Biochemist: The target is a CinA C-terminal domain-containing protein from the PVC group.

Target sequence: MDKGRESLIEAIQSSGFQSVWAVTGGGVGAVHAMLAHPGASRFVLDIRIPYSPDALAGFLGKTPASSCSEDAARAMAQVAFDHASSLTHHALGIACTAALQTKRTRRGADRAHICIQSAGQTVCEKVDVAPGSRSQQDAFLSGVLLDRIAEFVGADQ

Starting minibinder: SKEEAIKILERDFGEPVTDEQYEARKKFFKKAYKKYKKKMEKGNSGTSRRYYRRITFYYKLLHA

Structure prediction before any mutation:
Amino acid sequence: MDKGRESLIEAIQSSGFQSVWAVTGGGVGAVHAMLAHPGASRFVLDIRIPYSPDALAGFLGKTPASSCSEDAARAMAQVAFDHASSLTHHALGIACTAALQTKRTRRGADRAHICIQSAGQTVCEKVDVAPGSRSQQDAFLSGVLLDRIAEFVGADQ
Amino acid sequence: SKEEAIKILERDFGEPVTDEQYEARKKFFKKAYKKYKKKMEKGNSGTSRRYYRRITFYYKLLHA
């Protein structure tokens, strides 16, 4: 385990933001790391994992053209942000949707889309995922997700 | 060394690394480093500094 990760998580938890997360297809290692570290309730309000296509459509209130796209991640972040806003004045919506290694061969690269939304801004990023097993890919993506959250909330030192 | 690089990859990704995965990651991080180096030189505000540092770390680890 990267020893800097605990410090990064502590900094995120002390950022003053309170967040709702929406995660599908990958990035669950970040959820685990955040919730397993003492003090998570300072930062996490709720986490949704709408994993099937129907569950994601229900979460979004519409059927996205693709479950792994920038548009899907933006919509997920908006729903998450709206939920957080109903609970706190310092809301953050965190979205990650991924297409990681499966049993089937795909033509495209494994990838994820991360969107993070506050009242003042929304930042979206496509992440190419290093090759490996699904578990290895989730670990890689989860590190990137935590890094991106830290940068967004000003906790990247 | 390759042996030390594999230990670090195993630590960070949580599973043993095969020779095929090692070579695939060398290629991936070389391409990623070149891509994100150009993005950082252009001052792209959408590019994560932590991600660039992570990419740079693995590139140097695997191409030392």
């Amino acid at each position: 385990m990267d020893k800097g990760r605990e410090s990064l998580i502590e900094a995120i938890q002390s950022s003053g933001f309170q967040s709702v997360w929406a995660v599908t297809g990958g990035g669950v290692g970040a959820v685990h790391a955040m919730l397993a570290h003492p003090g998570a309730s300072r930062f996490v309000l709720d986490i949704r994992i709408p994993y099937s296509p129907d569950a994601l459509a229900g979460f979004l209130g519409k059927t996205p053209a693709s479950s792994c796209s920038e548009d899907a991640a933006r919509a997920m972040a908006q729903v998450a942000f709206d939920h957080a806003s109903s609970l706190t004045h310092h809301a953050l919506g965190i979205a990650c949707t991924a297409a990681l290694q499966t049993k089937r061969t795909r033509r495209g690269a494994d990838r994820a889309h991360i969107c993070i939304q506050s009242a003042g801004q929304t930042v979206c990023e496509k992440v190419d995922v290093a090759p490996g097993s699904r578990s290895q890919q989730d670990a890689f993506l989860s590190g990137v997700l935590l890094d991106r959250i830290a940068e967004f909330v000003g906790a990247d030192q | 060394s390759k042996e030390e690089a594999i230990k670090i990859l195993e630590r960070d990704f949580g599973e043993p690394v095969t020779d095929e995965q090692y070579e695939a990651r060398k290629k991936f991080f070389k391409k990623a480093y070149k891509k994100y180096k150009k993005k950082m030189e252009k001052g792209n505000s959408g590019t994560s500094r932590r991600y660039y540092r992570r990419i740079t770390f693995y590139y140097k680890l695997l191409h030392a």

Structural biologist: Every structure and binding effect we discuss is predicted by computation rather than measured.

Biochemist: The first trial is R25M, in the binder's second helix. The starting design has no reliable pose, so R25 has no contacts to assign. Does the replacement loosen the hold?

Structural biologist: No, the predicted hold becomes far firmer, and this is now the incumbent. M25 only grazes the target's P131 and Q136, which hardly explains so large a gain. Perhaps removing the charge helps the helix settle.

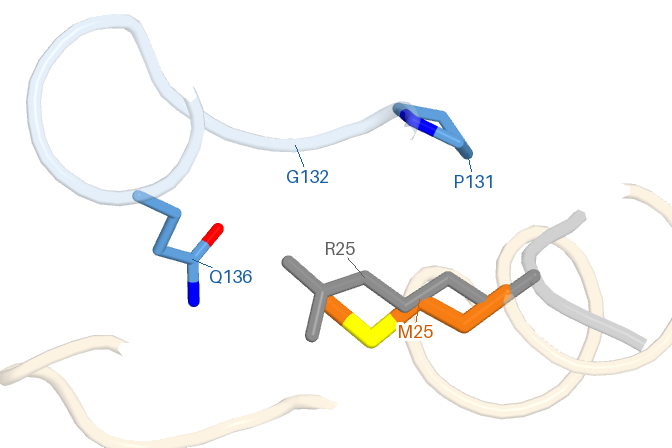
Binder R25M near target P131 and Q136, with the old side chain gray, the new one orange and target residues blue. Here and below, any dashes link polar atoms that lie close in one sampled model; a bond that most other predictions lack is treated as absent in the text.

Biochemist: In the same helix, binder F28 lies against the target's D128, V129, A130 and P131. Is F28M neutral?

Structural biologist: No, it is predicted to be severely detrimental, leaving no dependable pose. That stretch probably needs a broad, rigid ring, which flexible methionine cannot supply.

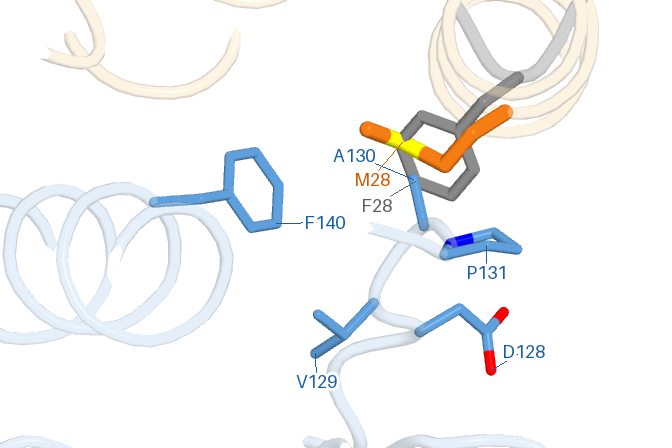
Binder F28M beside target D128 to P131 and F140.

Biochemist: Binder R54, in the third helix, rests on target G143, hydrogen-bonds to its backbone and forms a salt bridge with D147. Is R54I bad news?

Structural biologist: Yes, predicted binding suffers. I54 touches the target's V144 and D147 but makes neither polar link, and binder R50 loses a backbone hydrogen bond to target E151. Hydrophobic contact alone seems a poor substitute here.

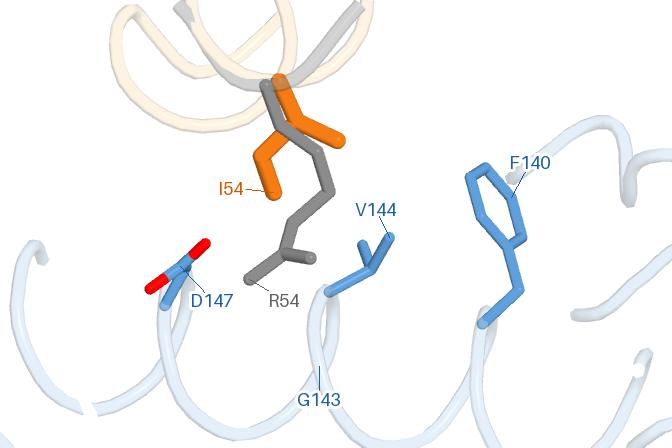
Binder R54I with target G143, V144 and D147.

Biochemist: Back to binder F28, on the target's D128 to P131 stretch. Is the F28W variant stronger or weaker than the incumbent?

Structural biologist: Stronger, in the prediction, so it takes over. W28 keeps those contacts and reaches target F140, which binder R54 now touches too. Binder Y36 gains a hydrogen bond to target D128, and the backbone of binder S48 gains one to target E125. The larger ring plausibly seats the whole binder better.

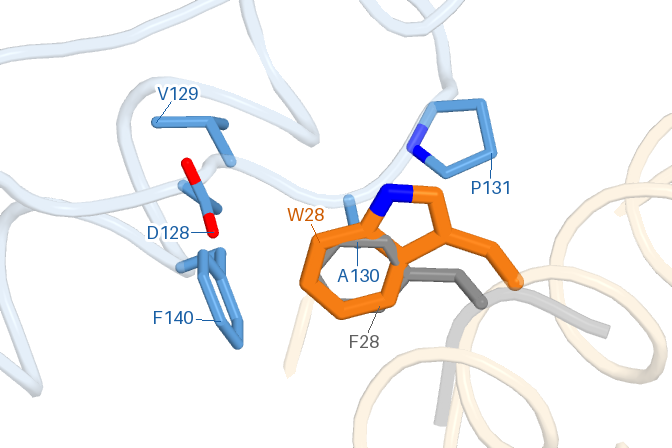
Binder F28W with target D128 to P131 and F140.

Biochemist: Binder R54 now contacts target F140 alongside its links to G143 and D147. Might R54Y be expected to bind more poorly?

Structural biologist: Yes, much poorer binding is expected, and arginine stays. Y54 lies against the target's F140, G143 and V144 and hydrogen-bonds to the F140 backbone. It leaves D147 without its partnership, however, which is the likely cost.

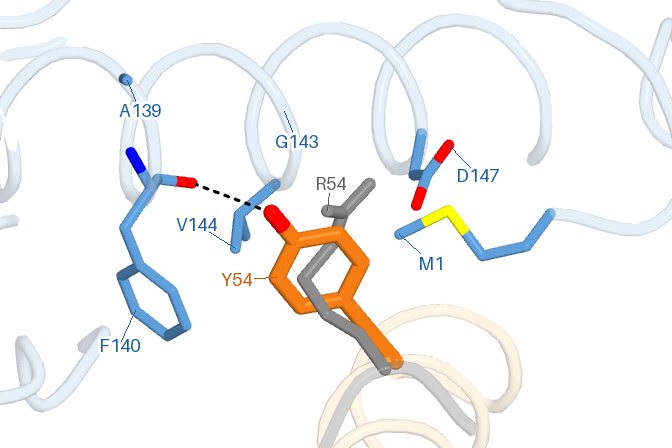
Binder R54Y with target F140, G143, V144 and D147.

Biochemist: T47, in a binder loop, just brushes target E125. T47V: keep or toss?

Structural biologist: Either, as predicted binding is about the same, so the incumbent stands. V47 makes no lasting target contact, suggesting the hydroxyl adds little. Binder R49 loses a backbone hydrogen bond to target E151, apparently without harm.

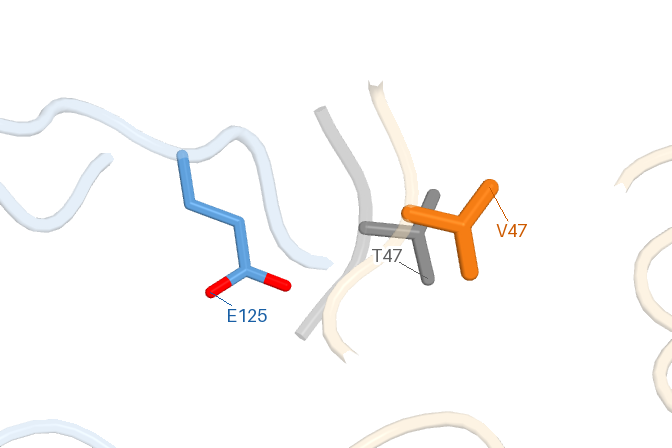
Binder T47V near target E125.

Biochemist: Its neighbour in the binder, G46, also skims target E125. Does G46T reduce the hold?

Structural biologist: No, the modelled hold is essentially unaffected, and glycine remains. T46 makes the same glancing contact, so this loop position seems to have room for a side chain but little use for one.

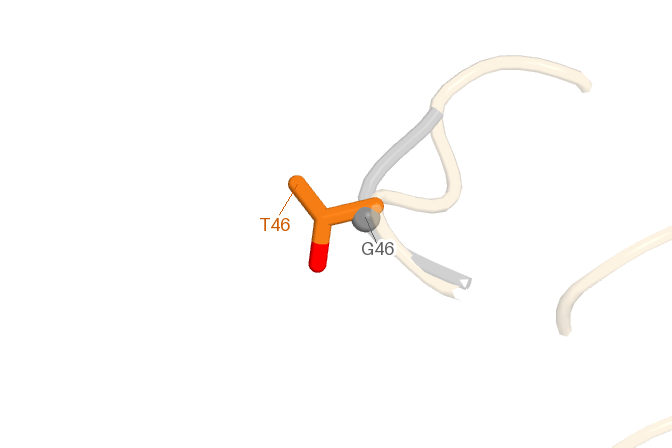
Binder G46T, with no target residue near enough to draw.

Biochemist: Next come D12F, Q21Y and R53S together. Binder D12, in the first helix, grazes target A139. Binder Q21, in the second, hydrogen-bonds to target Q136, while binder R53 has no stable contact. Is the set neutral?

Structural biologist: No, it is highly detrimental in the prediction. F12 and binder F13 settle on target A139, binder S48 meets target R148, and S53 stays free. Y21 lies along the target's P131, G132 and Q136, hydrogen-bonding to the P131 backbone. Target Q136 loses hydrogen bonds from both position 21 and the backbone of binder P16. That may outweigh the added packing, though no single replacement can be blamed.

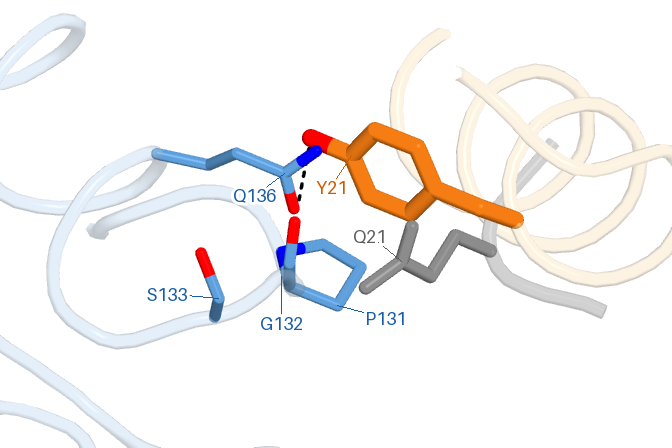
Binder Q21Y with target P131, G132, S133 and Q136.

Biochemist: Now D12T, R50K and Y51M. Binder D12 grazes target A139. In the binder's third helix, R50 touches target D147, E151 and D156, forming a salt bridge with D147. Binder Y51 sits on target V127, F140 and V144 and hydrogen-bonds to the D128 backbone. Bad news for binding?

Structural biologist: Yes, binding is predicted to suffer. T12 loses contact, K50 touches D147 and D156 without the salt bridge, and M51 keeps only V144. The hydrogen bonds from binder Y36 and S48 also vanish, despite some new packing elsewhere. Losing tyrosine's ring and hydroxyl could be costly, but the three effects are entangled.

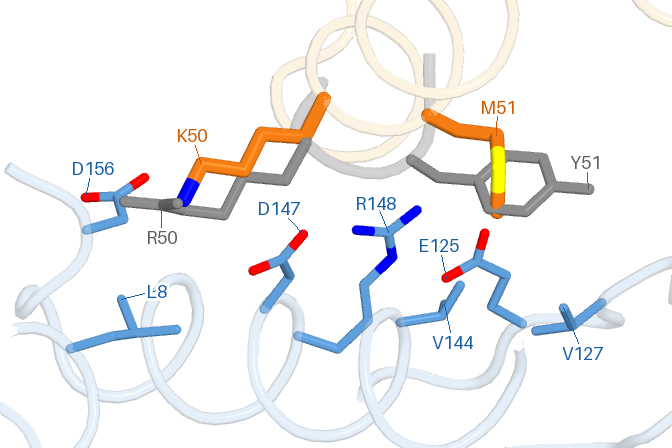
Binder R50K and Y51M with target V127, V144, D147 and D156.

Biochemist: Binder K60, further along that helix, has no persistent target contact. Is K60E stronger or weaker?

Structural biologist: Neither; it is computed to be about on par, and is not adopted. E60 also stays clear of the target, presumably why reversing the charge matters so little.

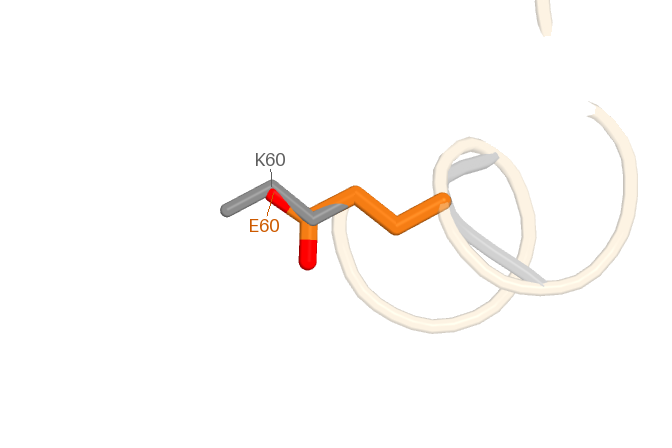
Binder K60E, with no target residue within drawing range.

Biochemist: The next trial combines A24E, W28F and T56S. Binder A24 rests on target P131, binder W28 covers target D128 to P131 and F140, and binder T56 has no regular contact. Might this bind more poorly?

Structural biologist: Yes, poorer binding is expected. E24 still touches P131 and S56 remains unengaged, but F28 and binder R54 both lose target F140. This undoes the earlier tryptophan gain, a likely cause, although the other replacements may contribute.

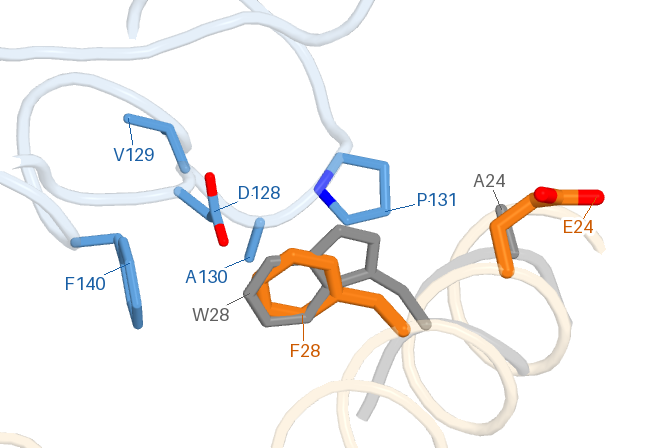
Binder W28F and A24E with target D128 to P131 and F140.

Biochemist: F13, in the binder's first helix, lies against target Q136 and F140. F13Y: keep or toss?

Structural biologist: Either; predicted binding hardly moves, so phenylalanine stays. Y13 retains Q136 but lets go of F140, suggesting that this particular contact is dispensable.

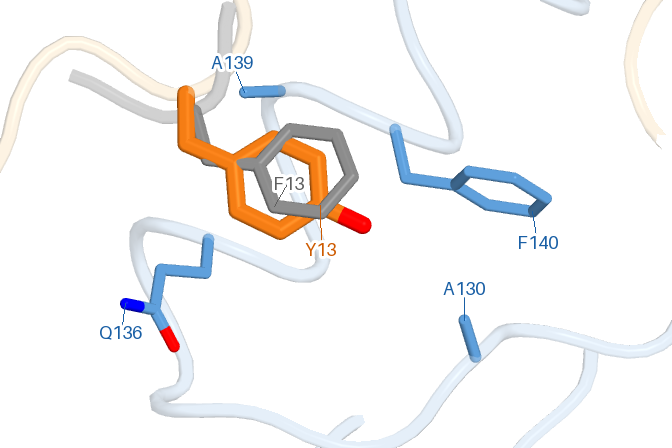
Binder F13Y with target Q136, A139 and F140.

Biochemist: In the binder loop that follows, E15 hydrogen-bonds to target S133 and touches Q136. Does E15Y weaken the hold?

Structural biologist: Yes, the predicted hold is reduced. Y15 leans on target S135 and Q136 without a hydrogen bond. This polar patch may prefer a bonding partner to a bulky ring.

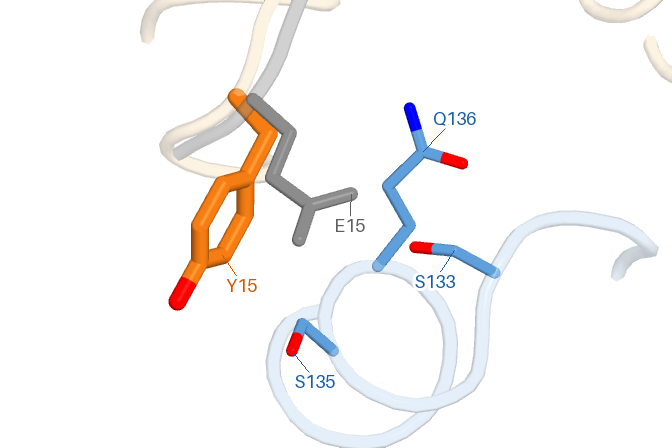
Binder E15Y with target S133, S135 and Q136.

Biochemist: Then E15S, P16R and R53Q together. Binder E15 has those same contacts, the backbone of binder P16 hydrogen-bonds to target Q136, and binder R53 has no steady partner. Is this neutral?

Structural biologist: No, it is predicted to be beneficial, and becomes the incumbent. S15 hydrogen-bonds to Q136, R16 preserves the backbone bond, and Q53 remains unengaged. A small polar residue may suit position 15, but the credit belongs to the set.

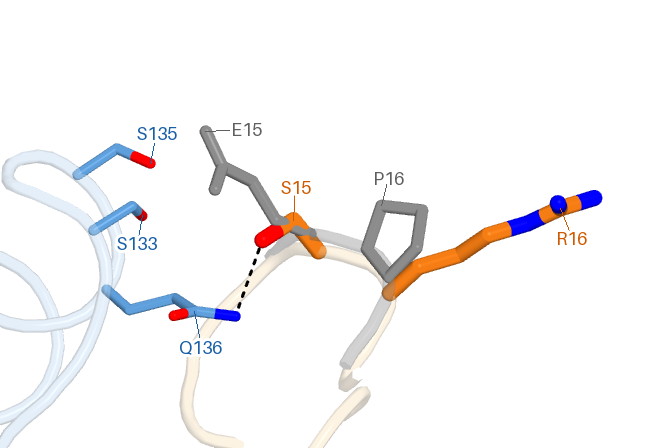
Binder E15S and P16R with target S133, S135 and Q136.

Biochemist: Consider D12E, R50I and R54Y. Binder D12 is near the like-charged target D2. Binder R50 and R54 both form salt bridges with target D147. R50 also contacts target E151 and D156, and R54 target F140 and G143. Is this bad news?

Structural biologist: No, the predicted news is neutral, and the incumbent stays. E12 touches target M1, and I50 lies against target D147, R148 and E151. This time Y54 hydrogen-bonds to both D147 and the G143 backbone, while binder R49 gains a salt bridge with target E151. Those links may offset the lost arginine bridges and S15's lost bond to Q136, so tyrosine's effect appears to depend on context.

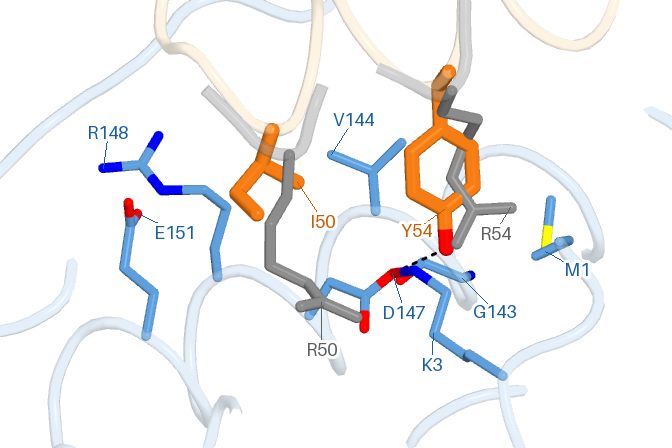
Binder R54Y and R50I with target M1, G143, D147, R148 and E151.

Biochemist: Binder R16 hydrogen-bonds to target Q136 through its backbone. Is R16Q stronger or weaker?

Structural biologist: Neither; the prediction puts it level with the incumbent, which is retained. Q16 makes the same backbone bond, so arginine's side chain is probably unnecessary.

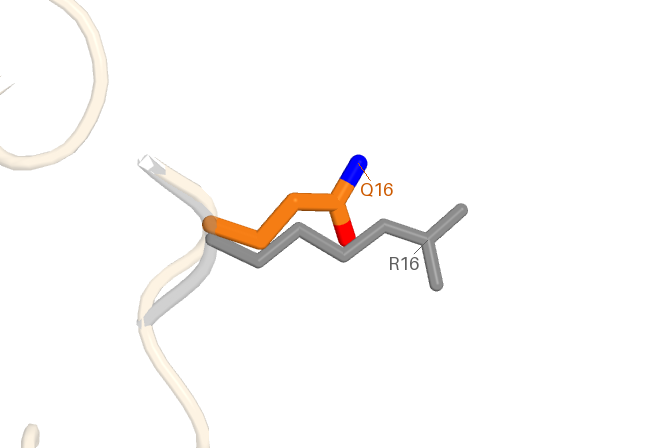
Binder R16Q, with no target residue close enough to show.

Biochemist: Which design comes out best overall?

Structural biologist: The one carrying E15S, P16R, R25M, F28W and R53Q. It has a confidently modelled interface and is predicted to bind far better than the start.

Final sequence: SKEEAIKILERDFGSRVTDEQYEAMKKWFKKAYKKYKKKMEKGNSGTSRRYYQRITFYYKLLHA

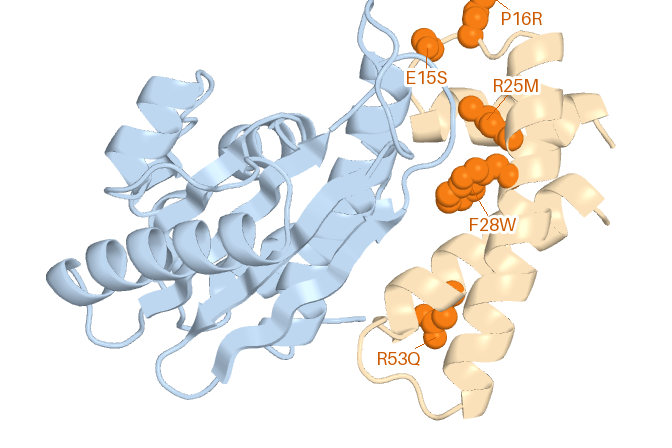
The final complex, with the target pale blue, the binder pale orange and side chains that differ from the start as orange spheres.

Biochemist: So what does this target want from a binder?

Structural biologist: The predictions favor a large aromatic at binder position 28, preferably tryptophan, over target D128 to P131, and methionine over arginine at 25. They favor arginine at 54, linking target G143 and D147. Binder R50 and Y51 also look worth keeping, facing the target's acidic residues and its hydrophobic V127, F140 and V144 respectively, though neither is tested alone. Around target Q136, they favor hydrogen bonds from the binder's S15, Q21 and the backbone at 16.

Binder positions 46, 47 and 60 tolerate the replacements tried. The predictions argue against methionine at 28, tyrosine at 15, and any residue at 54 that gives up polar contact with target D147.